Side-chain changes in a minibinder for a Tenacibaculum mobilization protein

The target is a mobilization protein from Tenacibaculum.

Target sequence: MLPKGRKFFKVFLENMNRNKLVKFRVTGLEKLAIENRAKNTGLSTSEFCRNTALGTTVKSKFTAEEFEVYNTLTIYHKNFTALSNLFKRKDPSLSNEVSLLAKQIKSHLDKIK

Starting binder sequence: MSDEDKEGERYIRIAESLADSLEEAAEAYKKLIKLVSGKGDKPPAAALAEGFAALSALIRERLKKLRAA

In silico complex, binder last:
């Protein structure tokens, strides 16, 4: 079924704007790695994935060793957030302290991207 | 053992695991600081690593008091 010419031309022009969505599923570890690689290049996750898939050059800000430590600290941020929730009822003061440190890890990691 | 005693022991084990994890994170963060220190953001990173170690020490001190009681 061929579309009508005027509607086809309008759809063609709309494809010049980045208004279409591509979705895919990843594991939790893959998501973490993709997000960290995007941060390492100074790009959003969407920009990083689009550039990589289209074969454009993506330049890393981190060495491999730096990226590995960055990923480890990202994992600790999530683990501390989860652990803080375990103490909310039994020790809310400790829960708050751990939650604040987890947020500080996140904030600092975002700053040094 | 009573349910309350088992809950107390579970709390202590989880708190010890948290203290261990905080110490490991402090060491990981010190490594990151050394690797990126030429990029200019030293004081917040050093303070954060020290904060992890201090919170771990606080947790261990609280656990000593709970076990003594």
């Amino acid at each position: 079924m061929l579309p009508k010419g005027r509607k086809f031309f309008k759809v063609f022009l709309e494809n010049m704007n980045r208004n279409k969505l591509v979705k895919f599923r990843v594991t939790g570890l893959e998501k973490l790695a993709i997000e960290n690689r995007a941060k390492n290049t100074g790009l959003s996750t969407s920009e990083f994935c689009r550039n990589t898939a289209l074969g454009t050059t993506v330049k890393s800000k981190f060495t491999a060793e730096e990226f590995e430590v960055y990923n480890t600290l990202t994992i600790y941020h999530k683990n501390f957030t989860a652990l803080s929730n375990l103490f909310k009822r039994k020790d809310p003061s400790l829960s708050n302290e751990v939650s604040l440190l987890a947020k500080q890890i996140k904030s600092h990691l975002d700053k040094i991207k | 053992m009573s349910d309350e005693d088992k809950e107390g022991e579970r709390y202590i084990r989880i708190a010890e695991s948290l203290a261990d994890s905080l110490e490991e994170a402090a060491e990981a963060y010190k490594k990151l600081i050394k690797l990126v220190s030429g990029k200019g953001d030293k004081p917040p990173a050093a303070a954060l690593a020290e904060g992890f170690a201090a919170l771990s020490a606080l947790i261990r001190e609280r656990l000593k008091k709970l076990r003594a009681a």

All structures and effects on binding described here are computed, and none has been tested by experiment.

After I14L+L35I, the binder is predicted to hold the target more tightly than the starting design does. Both changes lie in its first helix and preserve their contacts, position 14 with target L86 and F87, and position 35 with target E65 and E66. Binder L55 also picks up target L94. The reshaped side chains may fit better, though neither can be credited alone. This candidate becomes the baseline.

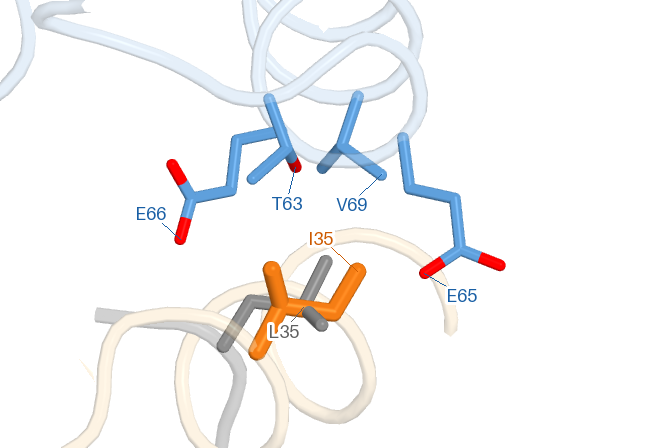
L35I beside target E65, E66 and V69, with the old side chain gray, the new one orange and target residues blue. The close-ups each come from a single predicted structure, whose polar contacts are dashed; a bond that most other predictions lack is treated as absent in the text.

When A25S goes into the first helix, predicted affinity falls. The alanine lies against target Y76 and F80, whereas the serine variant cannot be placed reliably. A hydroxyl probably pays to shed its water beside these rings. Alanine stays.

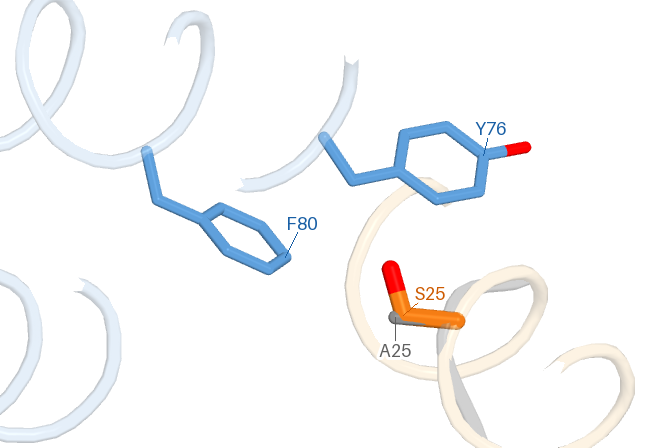
A25S beside target Y76 and F80.

The L18E variant is predicted to bind far less tightly than the baseline. Binder L18, midway along the first helix, nests among target F80, L83, F87, L94 and V98. Glutamate yields no dependable bound structure, plausibly because it would bury a charge in this oily cluster, and is discarded.

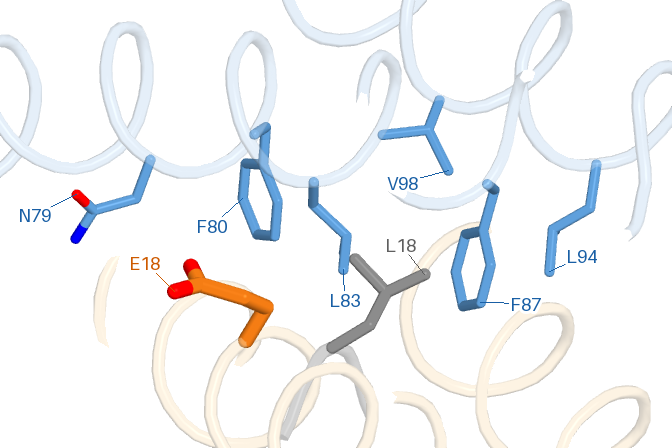
L18E among target F80, L83, F87, L94 and V98.

After Y29E+L32V, the modeled hold is looser than the baseline's. In the first helix, Y29 rests on target L73 and hydrogen-bonds to target H108, while L32 covers target V69 and L73. The new contacts are uncertain, but both replacements offer less nonpolar surface, which may explain the loss. Neither is kept.

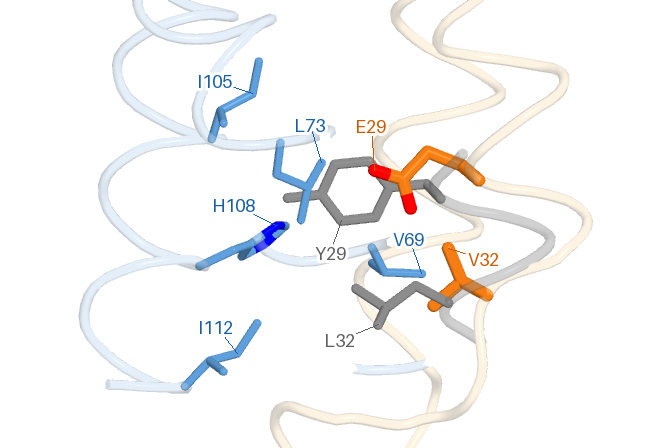
Y29E+L32V near target V69, L73 and H108.

With Y11L, predicted affinity drops sharply. Binder Y11, early in the first helix, leans on target F87 and hydrogen-bonds to target D91. The variant's placement is unresolved, but leucine has neither the ring nor the hydroxyl, and either could matter. Tyrosine remains.

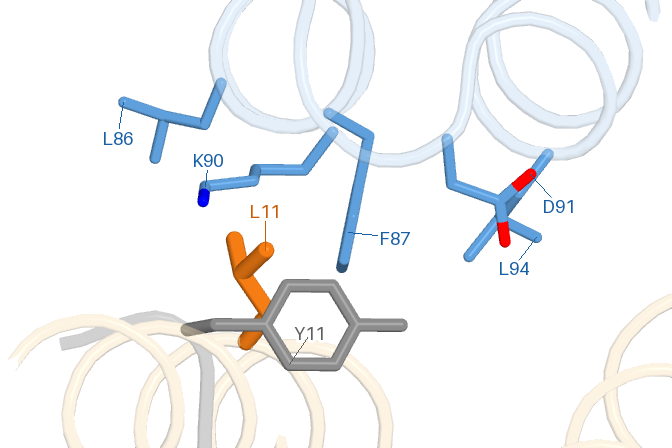
Y11L near target F87, K90 and D91.

The F52Y candidate is expected to bind less tightly than the baseline. From the second helix, F52 meets target L101 and I105. Tyrosine gives no trustworthy arrangement, and its added hydroxyl may be too polar or too bulky for this spot. The change is dropped.

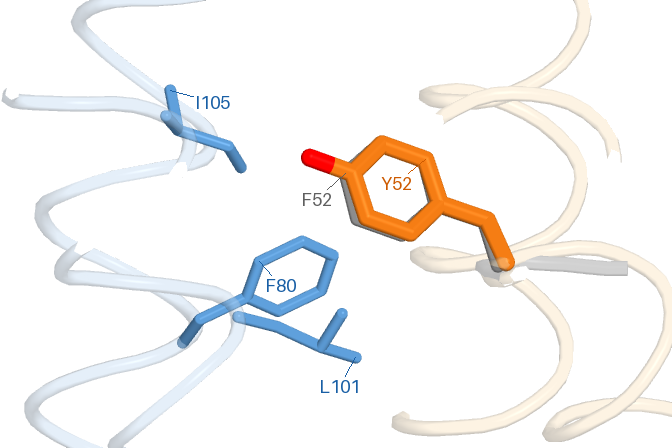
F52Y beside target F80, L101 and I105.

After L14I+L18F, the binder is predicted to hold on far more loosely, and the baseline stands. Position 14, beside target L86 and F87, merely regains its starting residue. Suspicion therefore falls on position 18, where a rigid ring may crowd the cluster around target L83, although the complex is too uncertain to confirm this.

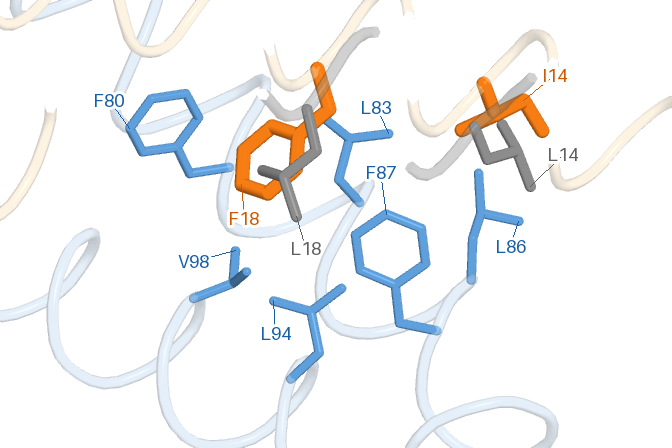
L14I+L18F among target F80, L83, L86 and F87.

When L18F+A25R is introduced, computed affinity falls steeply. No clear binding geometry emerges. Phenylalanine again replaces the leucine in the hydrophobic cluster, and a long, charged arginine replaces the methyl facing target Y76 and F80. Either could disrupt the fit, and both are set aside.

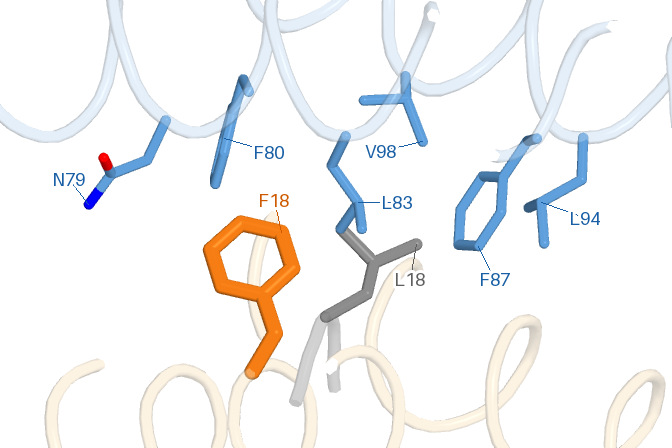
L18F among target F80, L83, F87, L94 and V98.

The A28Q+L58K variant is predicted to bind more tightly than the baseline. In the first helix, position 28 trades target L73 for T72. In the second, L58 has no lasting partner, but lysine forms a salt bridge with target E97. That pairing may contribute to the gain, as may new contacts from binder L55 to target V98 and L101, even though binder L14 loses target L86. Both changes carry forward.

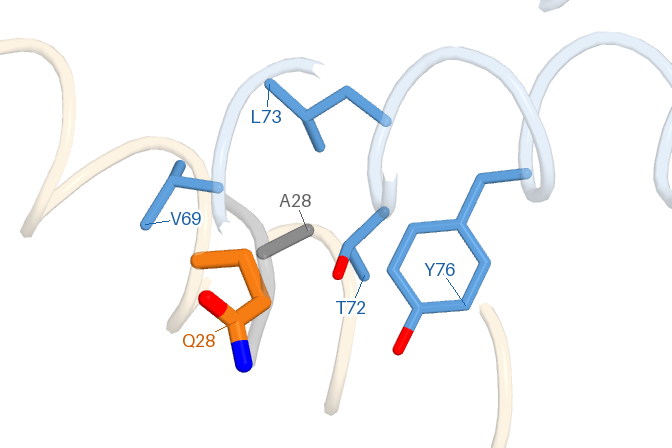
A28Q near target V69, T72, L73 and Y76.

After L18I+E24I, the modeled grip is far looser than the new baseline's, with no reliable placement. Isoleucine at binder position 18 branches closer to the backbone and may fill the cluster poorly. At position 24, further along the helix, it cannot make glutamate's hydrogen bond to target Y76. The pair is rejected.

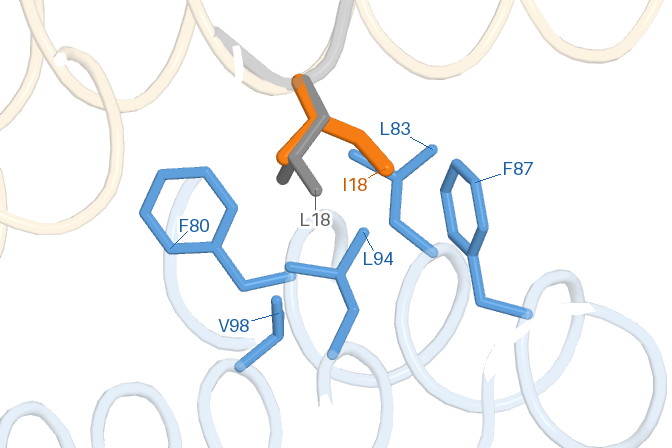
L18I, laid onto the earlier design's pose, among target F80, L83, F87, L94 and V98.

Putting L18I+K39R into the binder lowers predicted affinity greatly. Binder K39, at the end of the first helix, has no persistent target contact in this baseline, and arginine preserves its charge. The variant's contacts are unknown, but the recurrence of L18I suggests that the cluster needs leucine's shape as well as its hydrophobicity. The baseline is unchanged.

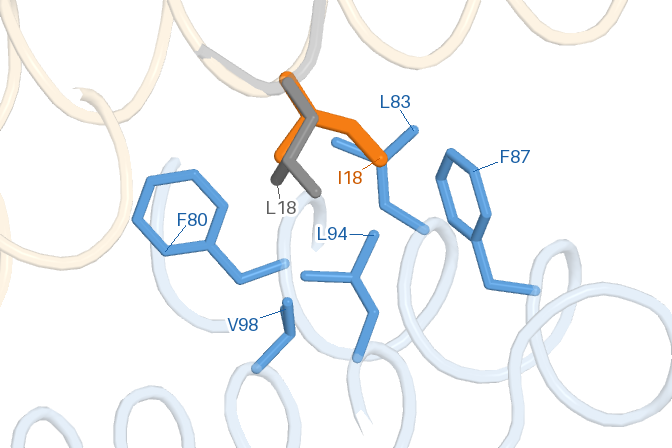
L18I, superimposed on the earlier design's pose, near target F80, L83 and F87.

The K58W candidate is computed to bind less tightly than the baseline. Tryptophan gives up the salt bridge to target E97 and only grazes target L94, while binder Q28 gains target L73. This single change supports the idea that charge serves position 58 better than bulk, and lysine stays.

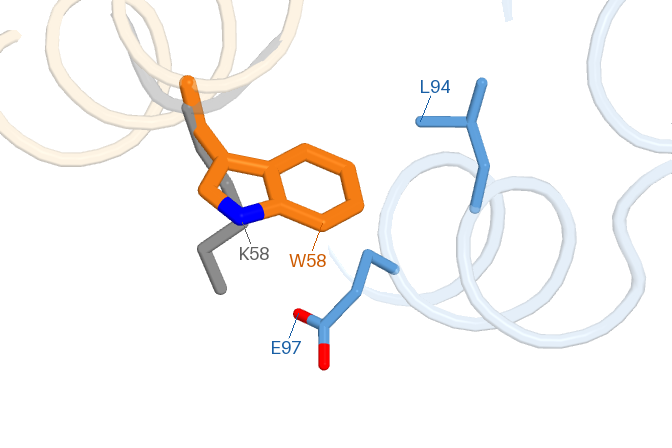
K58W beside target L94 and E97.

After G51K, the binder is expected to hold on more tightly than the baseline does. Glycine in the second helix scarcely reaches target L101, whereas lysine lies against it, although binder L55 loses target V98. Lysine's methylene chain probably adds useful packing, and replacing glycine may also steady the helix. The change is adopted.

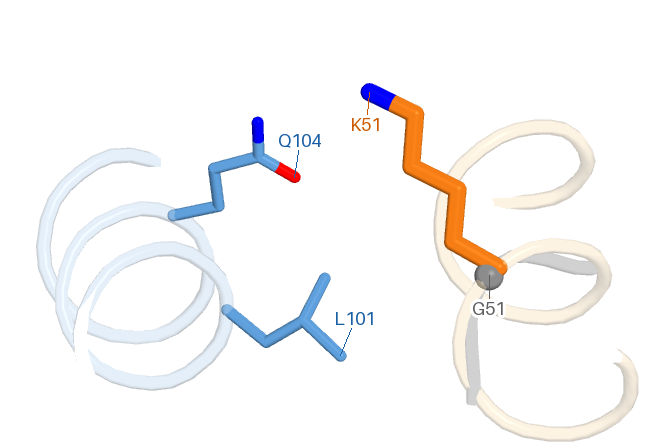
G51K beside target L101 and Q104.

When S21L+D41A is added, predicted affinity rises. In the first helix, S21 meets only target F80, but leucine spans target Y76, N79 and F80. Loop position 41 goes from no stable contact to brushing target K111, and binder I35 gains target V69. Fuller coverage of the aromatic patch is a plausible cause, though the changes are not tested separately. Both join the baseline.

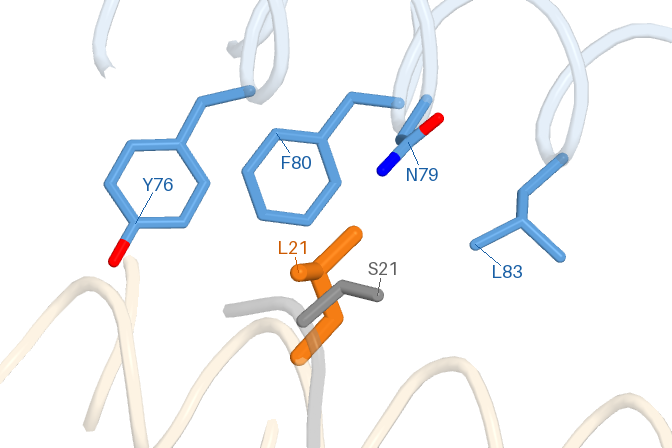
S21L against target Y76, N79, F80 and L83.

The K31Q+F52H variant is predicted to bind far less tightly than this baseline. Binder position 31, in the first helix, has no steady partner either way. Histidine keeps phenylalanine's neighbors, target F80, L101 and I105, but its smaller, polar ring probably suits them poorly. Elsewhere, binder Y29 loses its hydrogen bond to target H108, and binder L14 and I35 lose target L86 and V69, respectively. Neither change is retained.

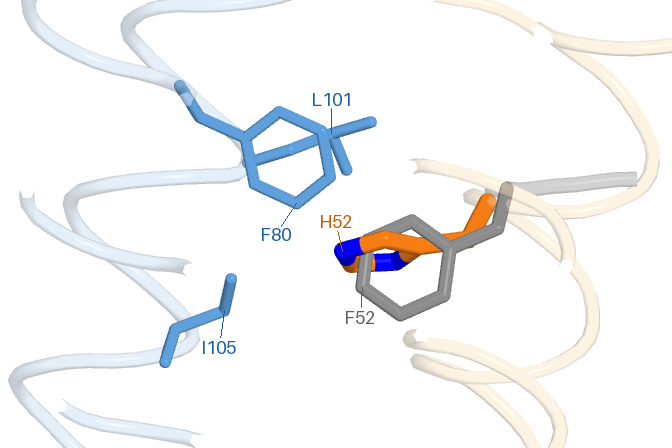
F52H among target F80, L101 and I105.

After F52H+R62K, the computed hold is much looser than the baseline's. Lysine preserves the second helix's salt bridge to target D91, histidine touches the same residues as F52, and binder E7 gains target K90. The contacts alone do not explain the loss, though polarity at position 52 is again a suspect. The pair is dropped.

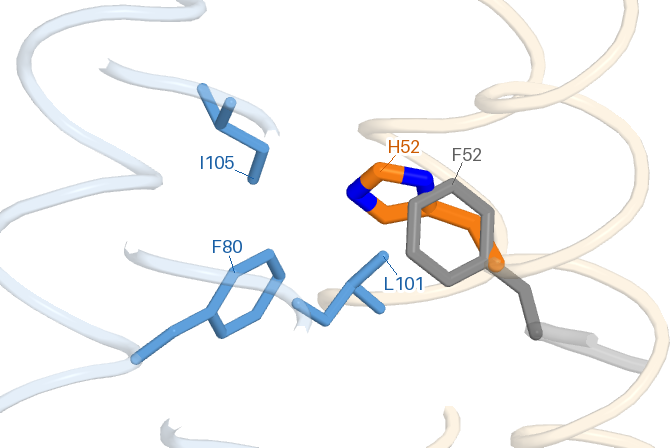
F52H facing target F80, L101 and I105.

With Y29E+F52H, predicted affinity falls. Binder position 29 keeps target L73 but loses target I105 and H108, hydrogen bond included, and position 52 loses target F80. Binder P43 and K51 also let go of target H108 and Q104, respectively, while binder Q28 gains target L73. Why the penalty is milder than in the other histidine candidates is unclear. The baseline stands.

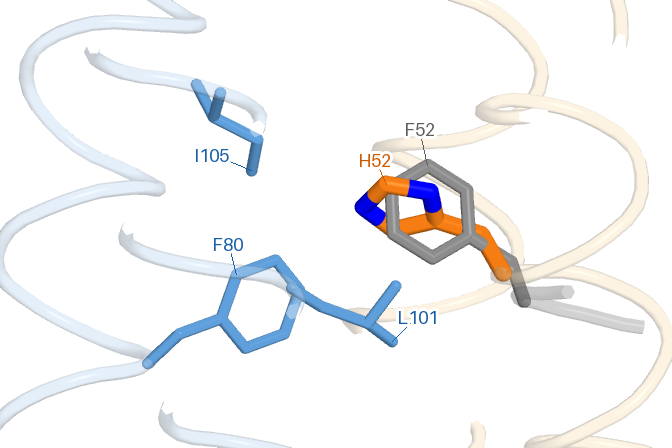
F52H near target F80, L101 and I105.

The P44G candidate is expected to bind less tightly than the baseline. Either residue at this loop position only skims target H108, but with glycine, binder P43 loses that histidine and binder L32 loses target L73. Proline's stiffness may hold nearby residues in place, and it is kept.

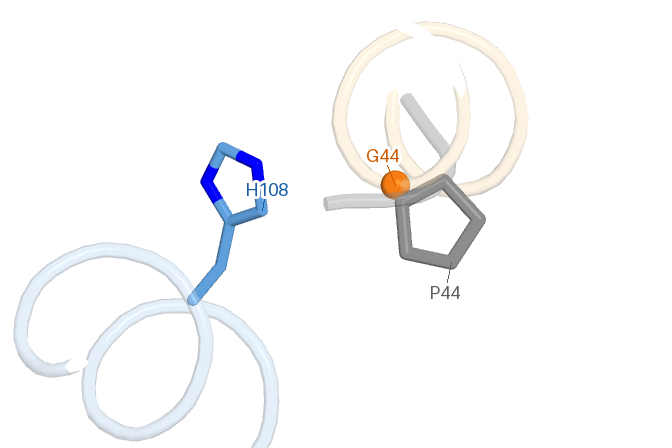
P44G beside target H108.

After A15K+F52I, the binder is predicted to hold on far more loosely than the baseline does. In the first helix, lysine retains alanine's contact with target F87, reaches target L94 and forms a salt bridge with target D91. However, binder Y11 loses that aspartate, binder L14 loses target L86, and I52 misses target F80. New contacts from binder Q28 and L55 to target L73 and V98 apparently do not compensate. Competition for the aspartate and loss of the aromatic ring could both contribute, and neither change is kept.

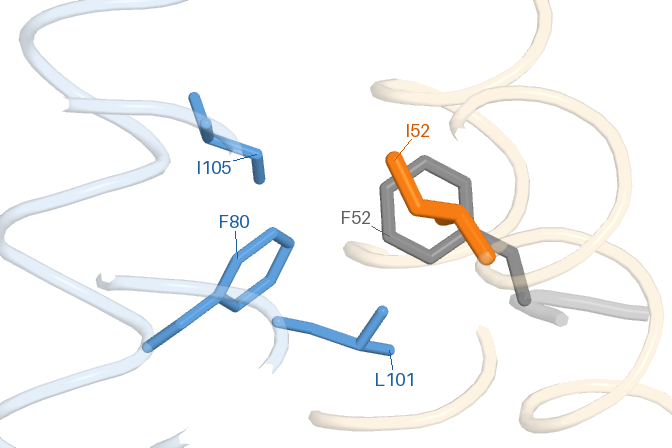
F52I near target F80, L101 and I105.

The best design combines I14L+S21L+A28Q+L35I+D41A+G51K+L58K. Its interface is modeled with confidence, and it is predicted to bind far more tightly than the starting design.

Final binder sequence: MSDEDKEGERYIRLAESLADLLEEAAEQYKKLIKIVSGKGAKPPAAALAEKFAALSAKIRERLKKLRAA

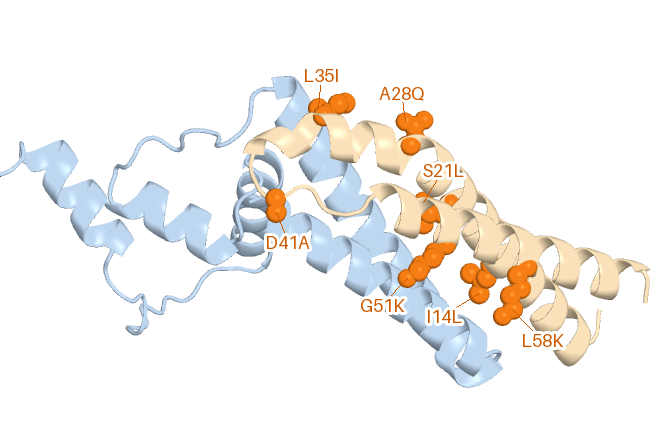
The final complex, with the target pale blue, the binder pale orange and side chains that differ from the start as orange spheres.

Against this target, the predictions favor a closely fitted nonpolar center. On the binder, that means leucine at 18 for the cluster around target L83 and F87, a small alanine at 25 against target Y76 and F80, probably leucine at 21 beside it, and phenylalanine at 52 for target F80, L101 and I105. Tyrosines at 11 and 29 flank this center, combining packing with hydrogen bonds to target D91 and H108.

Along the second helix, the models favor long, positive side chains: lysine at 51 lying over target L101, lysine at 58 pairing with target E97, and the retained arginine at 62 pairing with target D91. Proline is preferred to glycine at loop position 44. The predictions argue against adding polarity to the center, reshaping L18, or gaining a salt bridge at the expense of established contacts.